Student: A lysine on one helix of this target, a bacterial RelE/ParE family toxin from a type II toxin-antitoxin system, lies where the loop and sheet of a 70-residue minibinder both reach it.

The target sequence is: MKKITVKFYRSETGKEPVKEWLLELSKDDKKVVGVDIKTVEFGWPIGMPVCKPLGSGLYEVRSSLQSNRIARVIFCIEGSEMILLHGFIKKTQKTPQEDLEMAKKRYRRIKNG

The starting binder is: MSERFREMYRRLAERLGMSEEERRRVVEENKRNPSTNSGSFSIVTVLFKGRVLHVFLWDDGSMDVVERKR

Backbone model:
Amino acid sequence: MKKITVKFYRSETGKEPVKEWLLELSKDDKKVVGVDIKTVEFGWPIGMPVCKPLGSGLYEVRSSLQSNRIARVIFCIEGSEMILLHGFIKKTQKTPQEDLEMAKKRYRRIKNG
Amino acid sequence: MSERFREMYRRLAERLGMSEEERRRVVEENKRNPSTNSGSFSIVTVLFKGRVLHVFLWDDGSMDVVERKR
Repeated sequence: MKKITVKFYRSETGKEPVKEWLLELSKDDKKVVGVDIKTVEFGWPIGMPVCKPLGSGLYEVRSSLQSNRIARVIFCIEGSEMILLHGFIKKTQKTPQEDLEMAKKRYRRIKNG
Repeated sequence: MSERFREMYRRLAERLGMSEEERRRVVEENKRNPSTNSGSFSIVTVLFKGRVLHVFLWDDGSMDVVERKR
């Protein structure tokens, strides 16, 4: 069984933006998002509805929250690590370009060291 | 394994009515399931009798068990 491990992206200054984003969620939202992240970690590789490929080596965990909100956590796979790059809550089905670009920026930093 | 997670497994065993033998088996079978530590909570996935359980450990020491159905 292939085993991957969730890691939080860590900036050059030591900040972990997805970790900080998770801390800000309500307890109920933390539960839904946390369960979905662990579902992808445990079952990788896995697809819709919980995990959507975004192209360019990026994927997103999708969590249906109350009040028709969708939480999304964009991640990449590097070796055996599921690195969480960017988290956000939007009602749209399509990943907004600004959120995708933030994740791409962080992914490039991982790849370039 | 940290004392925090040993205590989690003890509490899980009590909540689910595990024997000591079952508890030891669950710990061993699930030692490869990594925890995720968010700062205000930790979450680990535990397999027990074919059930997939997501166990939250909150900052205040409380524990929630969430079972994914389907």

What surrounds that lysine?

Tutor: That is target K38, on a helix that also carries K30, K31, G34, V35 and F42. The binder lays three strands against this helix, while its loop residues P34 and T36 hydrogen-bond to K38. All structures and effects on binding discussed here are inferred by computation, not measured.

Student: What does S to T at binder position 42 do?

Tutor: It is expected to help. Neither side chain at this spot in the first strand keeps a lasting contact with the target, so contacts don't explain the gain. Threonine's branched side chain favors strands and may steady the sheet. This variant becomes the working design, the basis for comparison.

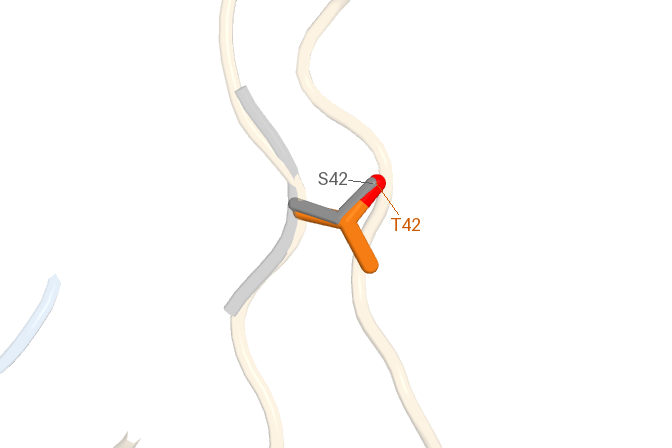
S to T at binder position 42, with the old side chain gray and the new one orange; target residues, blue in close-ups, are too distant to appear here. Throughout, dashed lines are the polar contacts of just the one model drawn; some don't hold up in repeat predictions, and the text doesn't count them.

Student: And next door, F to Q at position 41?

Tutor: That underperforms badly in silico. Binder F41 rests against target K30, whereas the glutamine variant has no reliably predicted placement. The ring probably covers the hydrocarbon part of the lysine in a way a polar amide cannot. F41 stays.

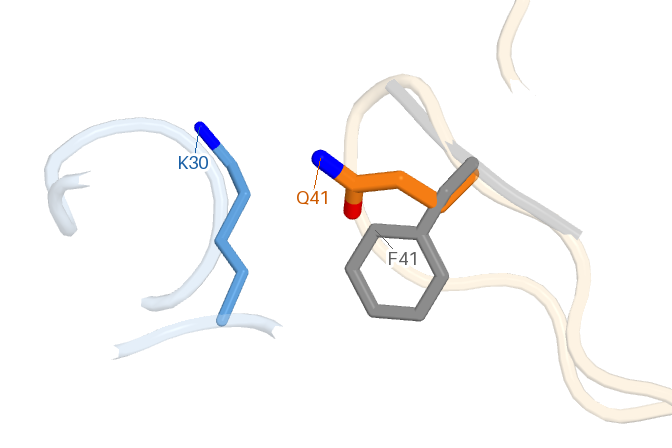
F to Q at binder position 41, overlaid on the earlier design's pose beside target K30.

Student: What about S to D at position 35, in the loop?

Tutor: It is expected to hurt, so S35 is kept. Both residues only graze target K38, and aspartate gains no salt bridge. Elsewhere, binder D64 loses its packing against target K31, though the link to this mutation is unclear.

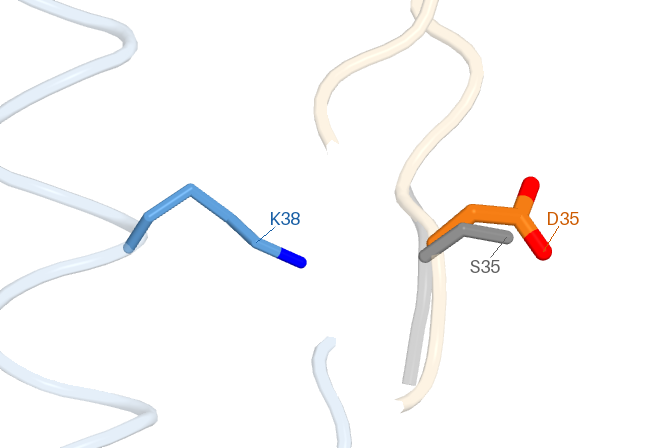
S to D at binder position 35, with target K38.

Student: How does T to Q at position 36 fare?

Tutor: It is far inferior by the score. Binder T36 nestles against target V6, F8 and K38 and hydrogen-bonds to that lysine. With glutamine, the complex has no dependable predicted arrangement. The longer side chain may not fit this space, and the working design retains threonine.

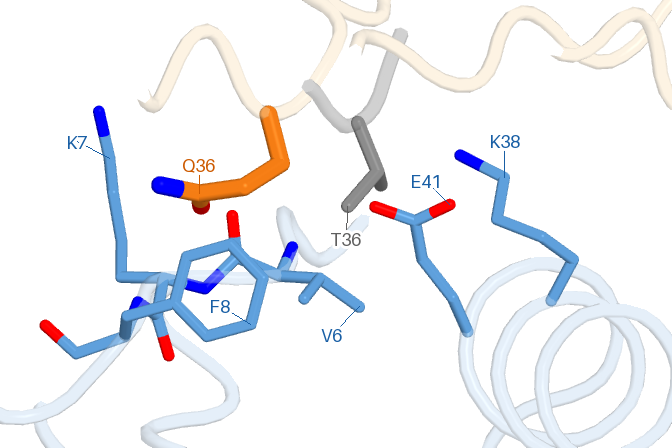
T to Q at binder position 36, with target V6, F8, K38 and E41.

Student: Further along the loop, S to D at position 40?

Tutor: This is predicted to stabilize the complex. Serine hardly reaches target L23 and K30, but aspartate packs against L23 and forms a salt bridge with K30. A negative charge placed where it can pair with a lysine likely explains the gain. D40 is carried forward.

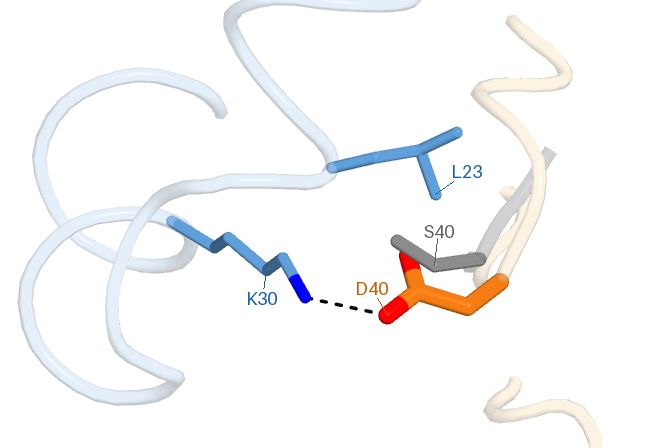
S to D at binder position 40, with target L23 and K30.

Student: What happens with S to F at position 38?

Tutor: The prediction is essentially unchanged. The binder's loop serine only skims the target, while phenylalanine lies against target F8, L22, G34, I37 and K38. Binder T36 also gains target V6, but binder P34 loses T5 and binder F56 loses G34. These changes may cancel, and the working design is left as it is.

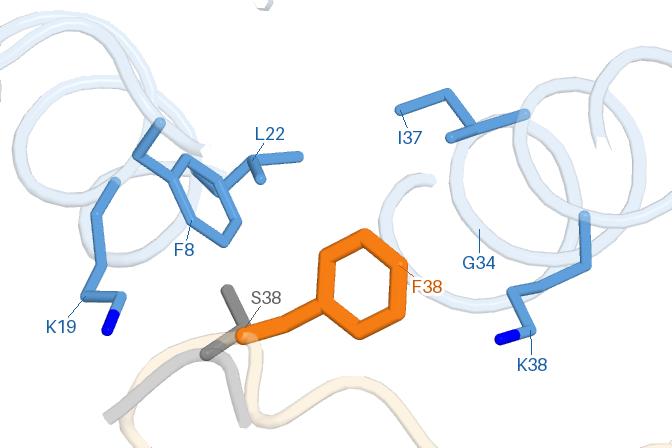
S to F at binder position 38, with target F8, L22, G34, I37 and K38.

Student: In the second strand, what of F to V at position 56?

Tutor: It outperforms the working design in silico and is adopted. Phenylalanine covers target K31, G34 and V35, whereas valine just brushes V35, and binder P34 also loses target E41. Those losses don't explain a gain. Perhaps a smaller, strand-favoring residue lets the sheet settle more comfortably on the helix.

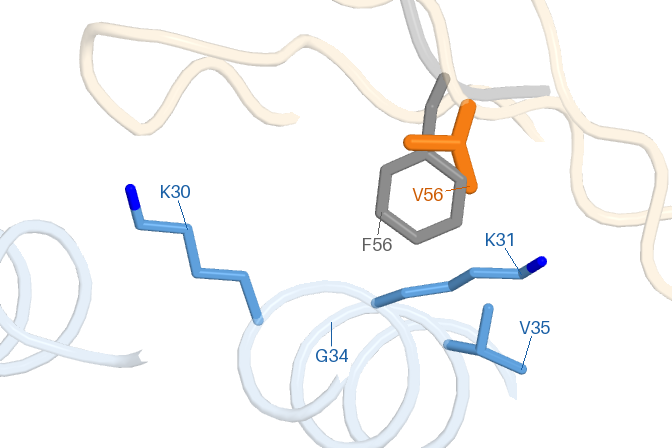
F to V at binder position 56, with target K30, K31, G34 and V35.

Student: And W to Y at position 58, on the same strand?

Tutor: That mutation is predicted to destabilize the complex severely. Tryptophan spans target K27, K30 and K31, while tyrosine reaches only K27, and binder P34 comes away from target T5. The broad double ring seems better suited to covering these long lysine side chains. W58 remains.

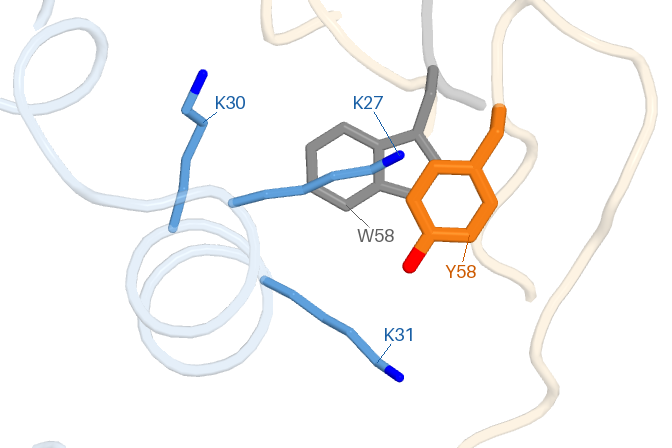
W to Y at binder position 58, with target K27, K30 and K31.

Student: Back in the loop, N to Q at position 37?

Tutor: By the score, it is about level. Either amide sits at the fringe of target F8 and K19, so the extra length adds no firm contact, and binder D40 loses its packing on target L23. N37 is kept.

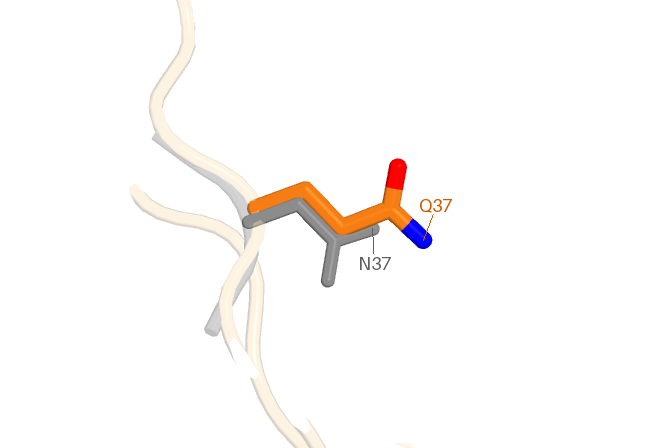
N to Q at binder position 37, with no target residue near enough to draw.

Student: Suppose D to W at position 40 comes with V to Y at position 52?

Tutor: Together they are expected to hurt a great deal. Binder W40 touches target F8, K19, L22, L23 and K30 but gives up the salt bridge. In the second strand, Y52 keeps valine's contact with target F42 and adds a hydrogen bond to its backbone. Meanwhile, binder P34 loses target T5 and its hydrogen bond to K38, and binder T36 loses target F8. Added bulk may displace the loop, but neither mutation can be blamed alone. Both are dropped.

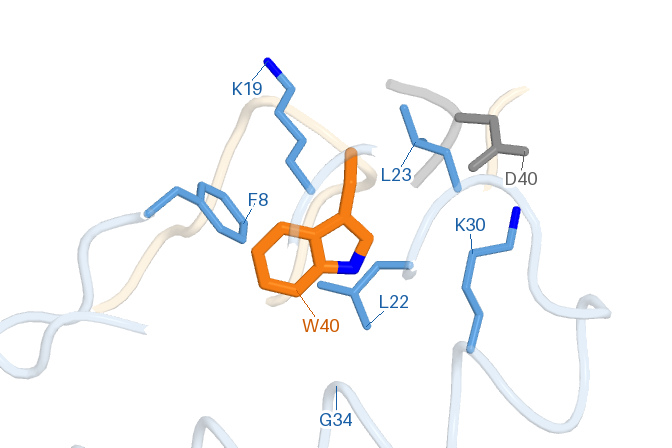
D to W at binder position 40, with the old binder overlaid on the new pose near target F8, K19, L22, L23 and K30.

Student: What about F to N at position 41 with T to E at position 45?

Tutor: The pair underperforms heavily in silico and is set aside. In the working design, binder F41 meets target K30 and G34, and binder T45 meets target F42. The variant cannot be placed with any certainty. Losing the ring might be enough, as with glutamine earlier, but the glutamate's share is unknown.

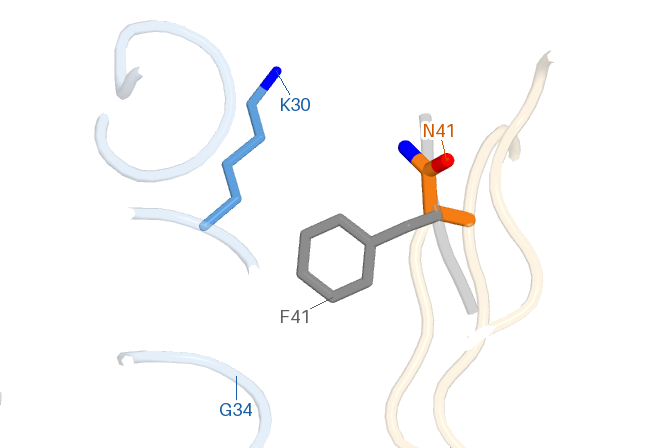
F to N at binder position 41, overlaid on the earlier design's pose beside target K30 and G34.

Student: And S to F at position 38 with R to L at position 70?

Tutor: This variant is superior by the score, and both mutations join the working design. Binder S38 rests only on target L22, while F38 reaches F8, L22, G34, I37 and K38. At the binder's tip, arginine scarcely meets target I46, whereas leucine lies on F42 and G43. Binder T36 and H54 gain target V6 and T39 respectively, and binder N37 gains a backbone hydrogen bond to target K19. Burying more nonpolar surface plausibly helps. F38 alone was neutral, but that was before position 56 changed, so the credit cannot go to leucine alone.

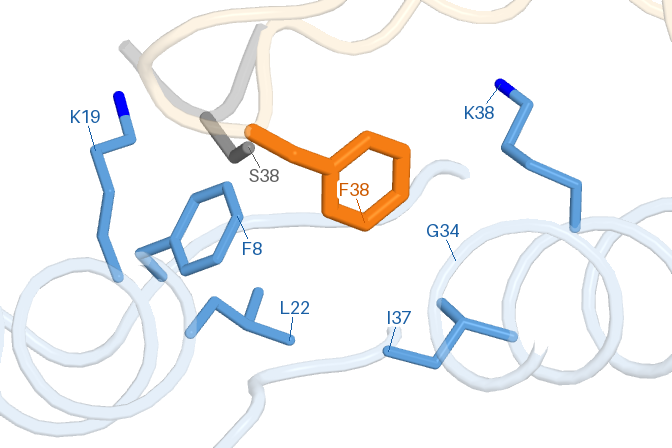
S to F at binder position 38 in the paired variant, with target F8, K19, L22, G34, I37 and K38.

Student: In the third strand, what does S to N at position 62 do?

Tutor: No real difference is expected. Both small polar residues make only glancing contact with target K27, and S62 stays.

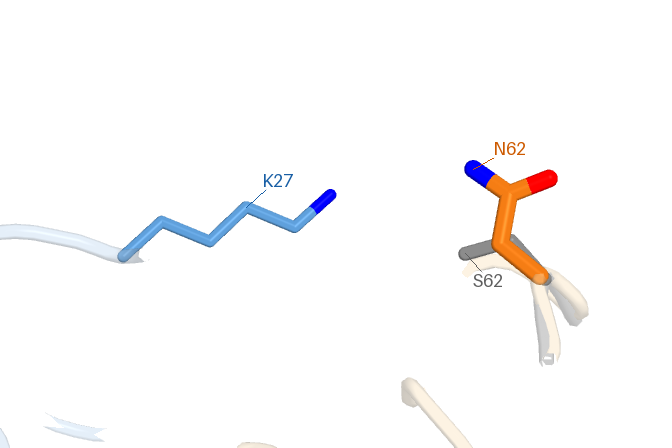
S to N at binder position 62, with target K27.

Student: How about T to V at position 36 plus H to F at position 54?

Tutor: They roughly tie with the working design in silico. Valine keeps threonine's packing on target V6, F8 and K38 without the hydrogen bond. In the second strand, phenylalanine keeps histidine's packing and adds target F42, but loses a hydrogen bond to T39. Binder D60 gains a salt bridge to target K27, while binder L70 loses target G43. Shape may matter more than the hydroxyl at position 36, although the partner mutation could mask a cost. Neither is adopted.

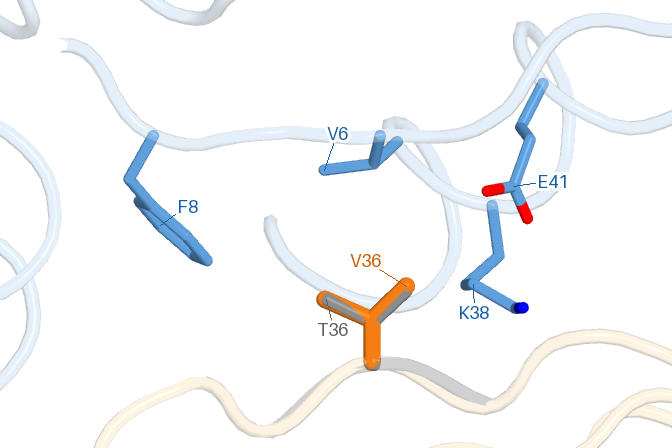
T to V at binder position 36, with target V6, F8, K38 and E41.

Student: What follows from I to W at position 43, in the first strand?

Tutor: It is predicted to destabilize the complex greatly. Isoleucine sits on target G34, V35 and K38. Tryptophan adds K31, but the binder's loop loses the hydrogen bonds from P34 to target K38 and from N37 to target K19, along with T36's contact with target V6. The large ring probably wedges the surfaces apart, so I43 remains.

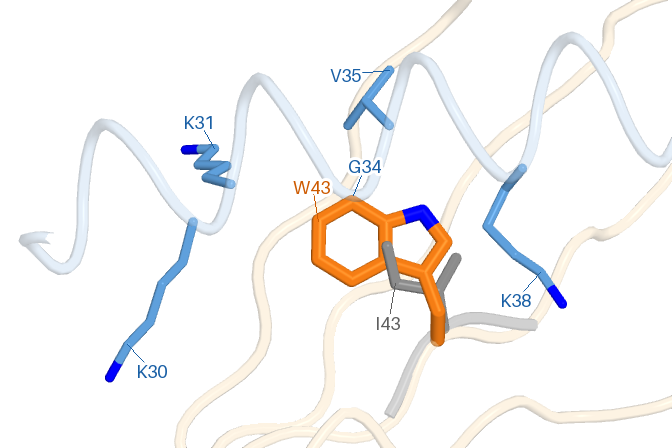
I to W at binder position 43, with target K30, K31, G34, V35 and K38.

Student: And R to K at position 32 with L to I at position 70?

Tutor: The predicted effect is negligible. Either basic loop residue lies at the edge of contact with target K3. Isoleucine keeps leucine's contacts with target F42 and G43 and adds T39. Both swaps preserve the chemistry, and neither is carried forward.

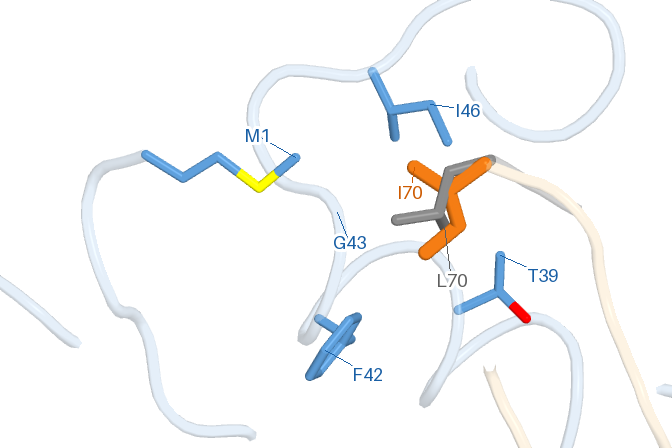
L to I at binder position 70, with target T39, F42, G43 and I46.

Student: What of D to E at position 40?

Tutor: It is comparable by the score. Glutamate retains the contact with target L23 and the salt bridge to K30, though it no longer packs on that lysine. This suggests that charge matters more than exact length. D40 stays.

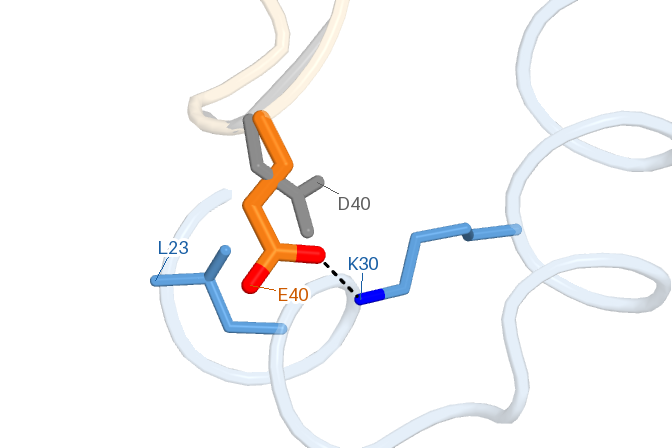
D to E at binder position 40, with target L23 and K30.

Student: How does N to E at position 33 compare?

Tutor: It is expected neither to help nor to hurt. The loop asparagine grazes target F42, and glutamate also brushes K3 without forming a salt bridge. N33 is retained.

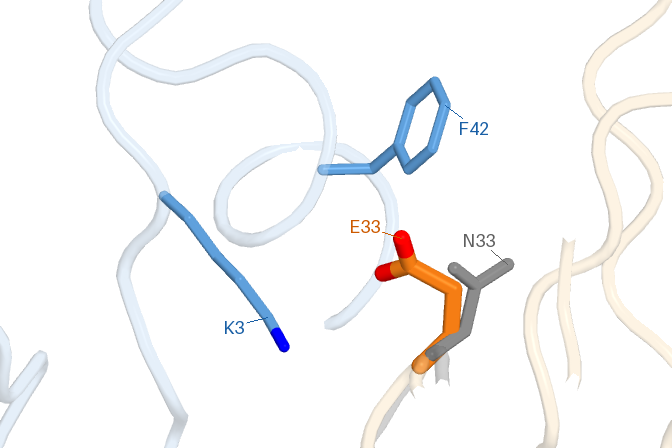
N to E at binder position 33, with target K3 and F42.

Student: Which design ranks highest overall?

Tutor: The one with S to F at position 38, S to D at 40, S to T at 42, F to V at 56 and R to L at 70. It far outperforms the start in silico, and its interface is confidently predicted.

Its sequence is: MSERFREMYRRLAERLGMSEEERRRVVEENKRNPSTNFGDFTIVTVLFKGRVLHVVLWDDGSMDVVERKL

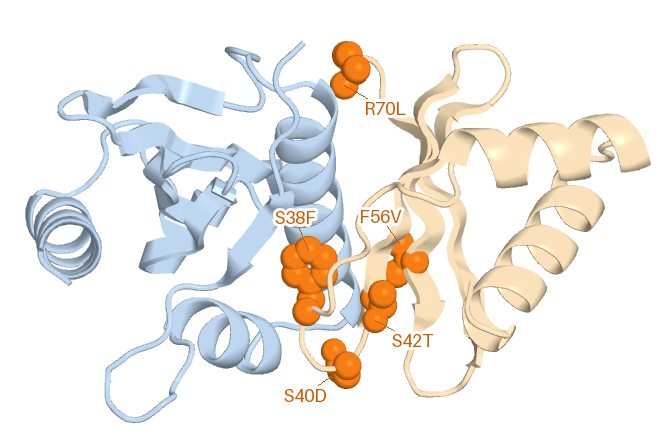
The whole final complex, with the target pale blue, the binder pale orange and the side chains that differ from the start as orange spheres.

Student: So what does this target want from a binder?

Tutor: The predictions favor a closely fitted, largely nonpolar sheet over its helix. On the binder, that means aromatic F41 and W58 against the lysine-rich end, and moderately sized, branched I43 and V56 beside them. Threonine is favored at 42, perhaps for the fold's sake.

In the binder's loop, they favor a compact branched residue at 36, a backbone hydrogen bond from P34 to target K38, and an acid at 40 to pair with target K30. A phenylalanine at binder position 38, reaching target F8 and L22, is favored in combination with an aliphatic residue at 70 over target F42.

They disfavor a polar amide at binder position 41, glutamine at 36, tyrosine at 58 and aspartate at 35. They also argue against bulk, such as tryptophan at 43, that gains local contact while the loop loses its hold around target K38.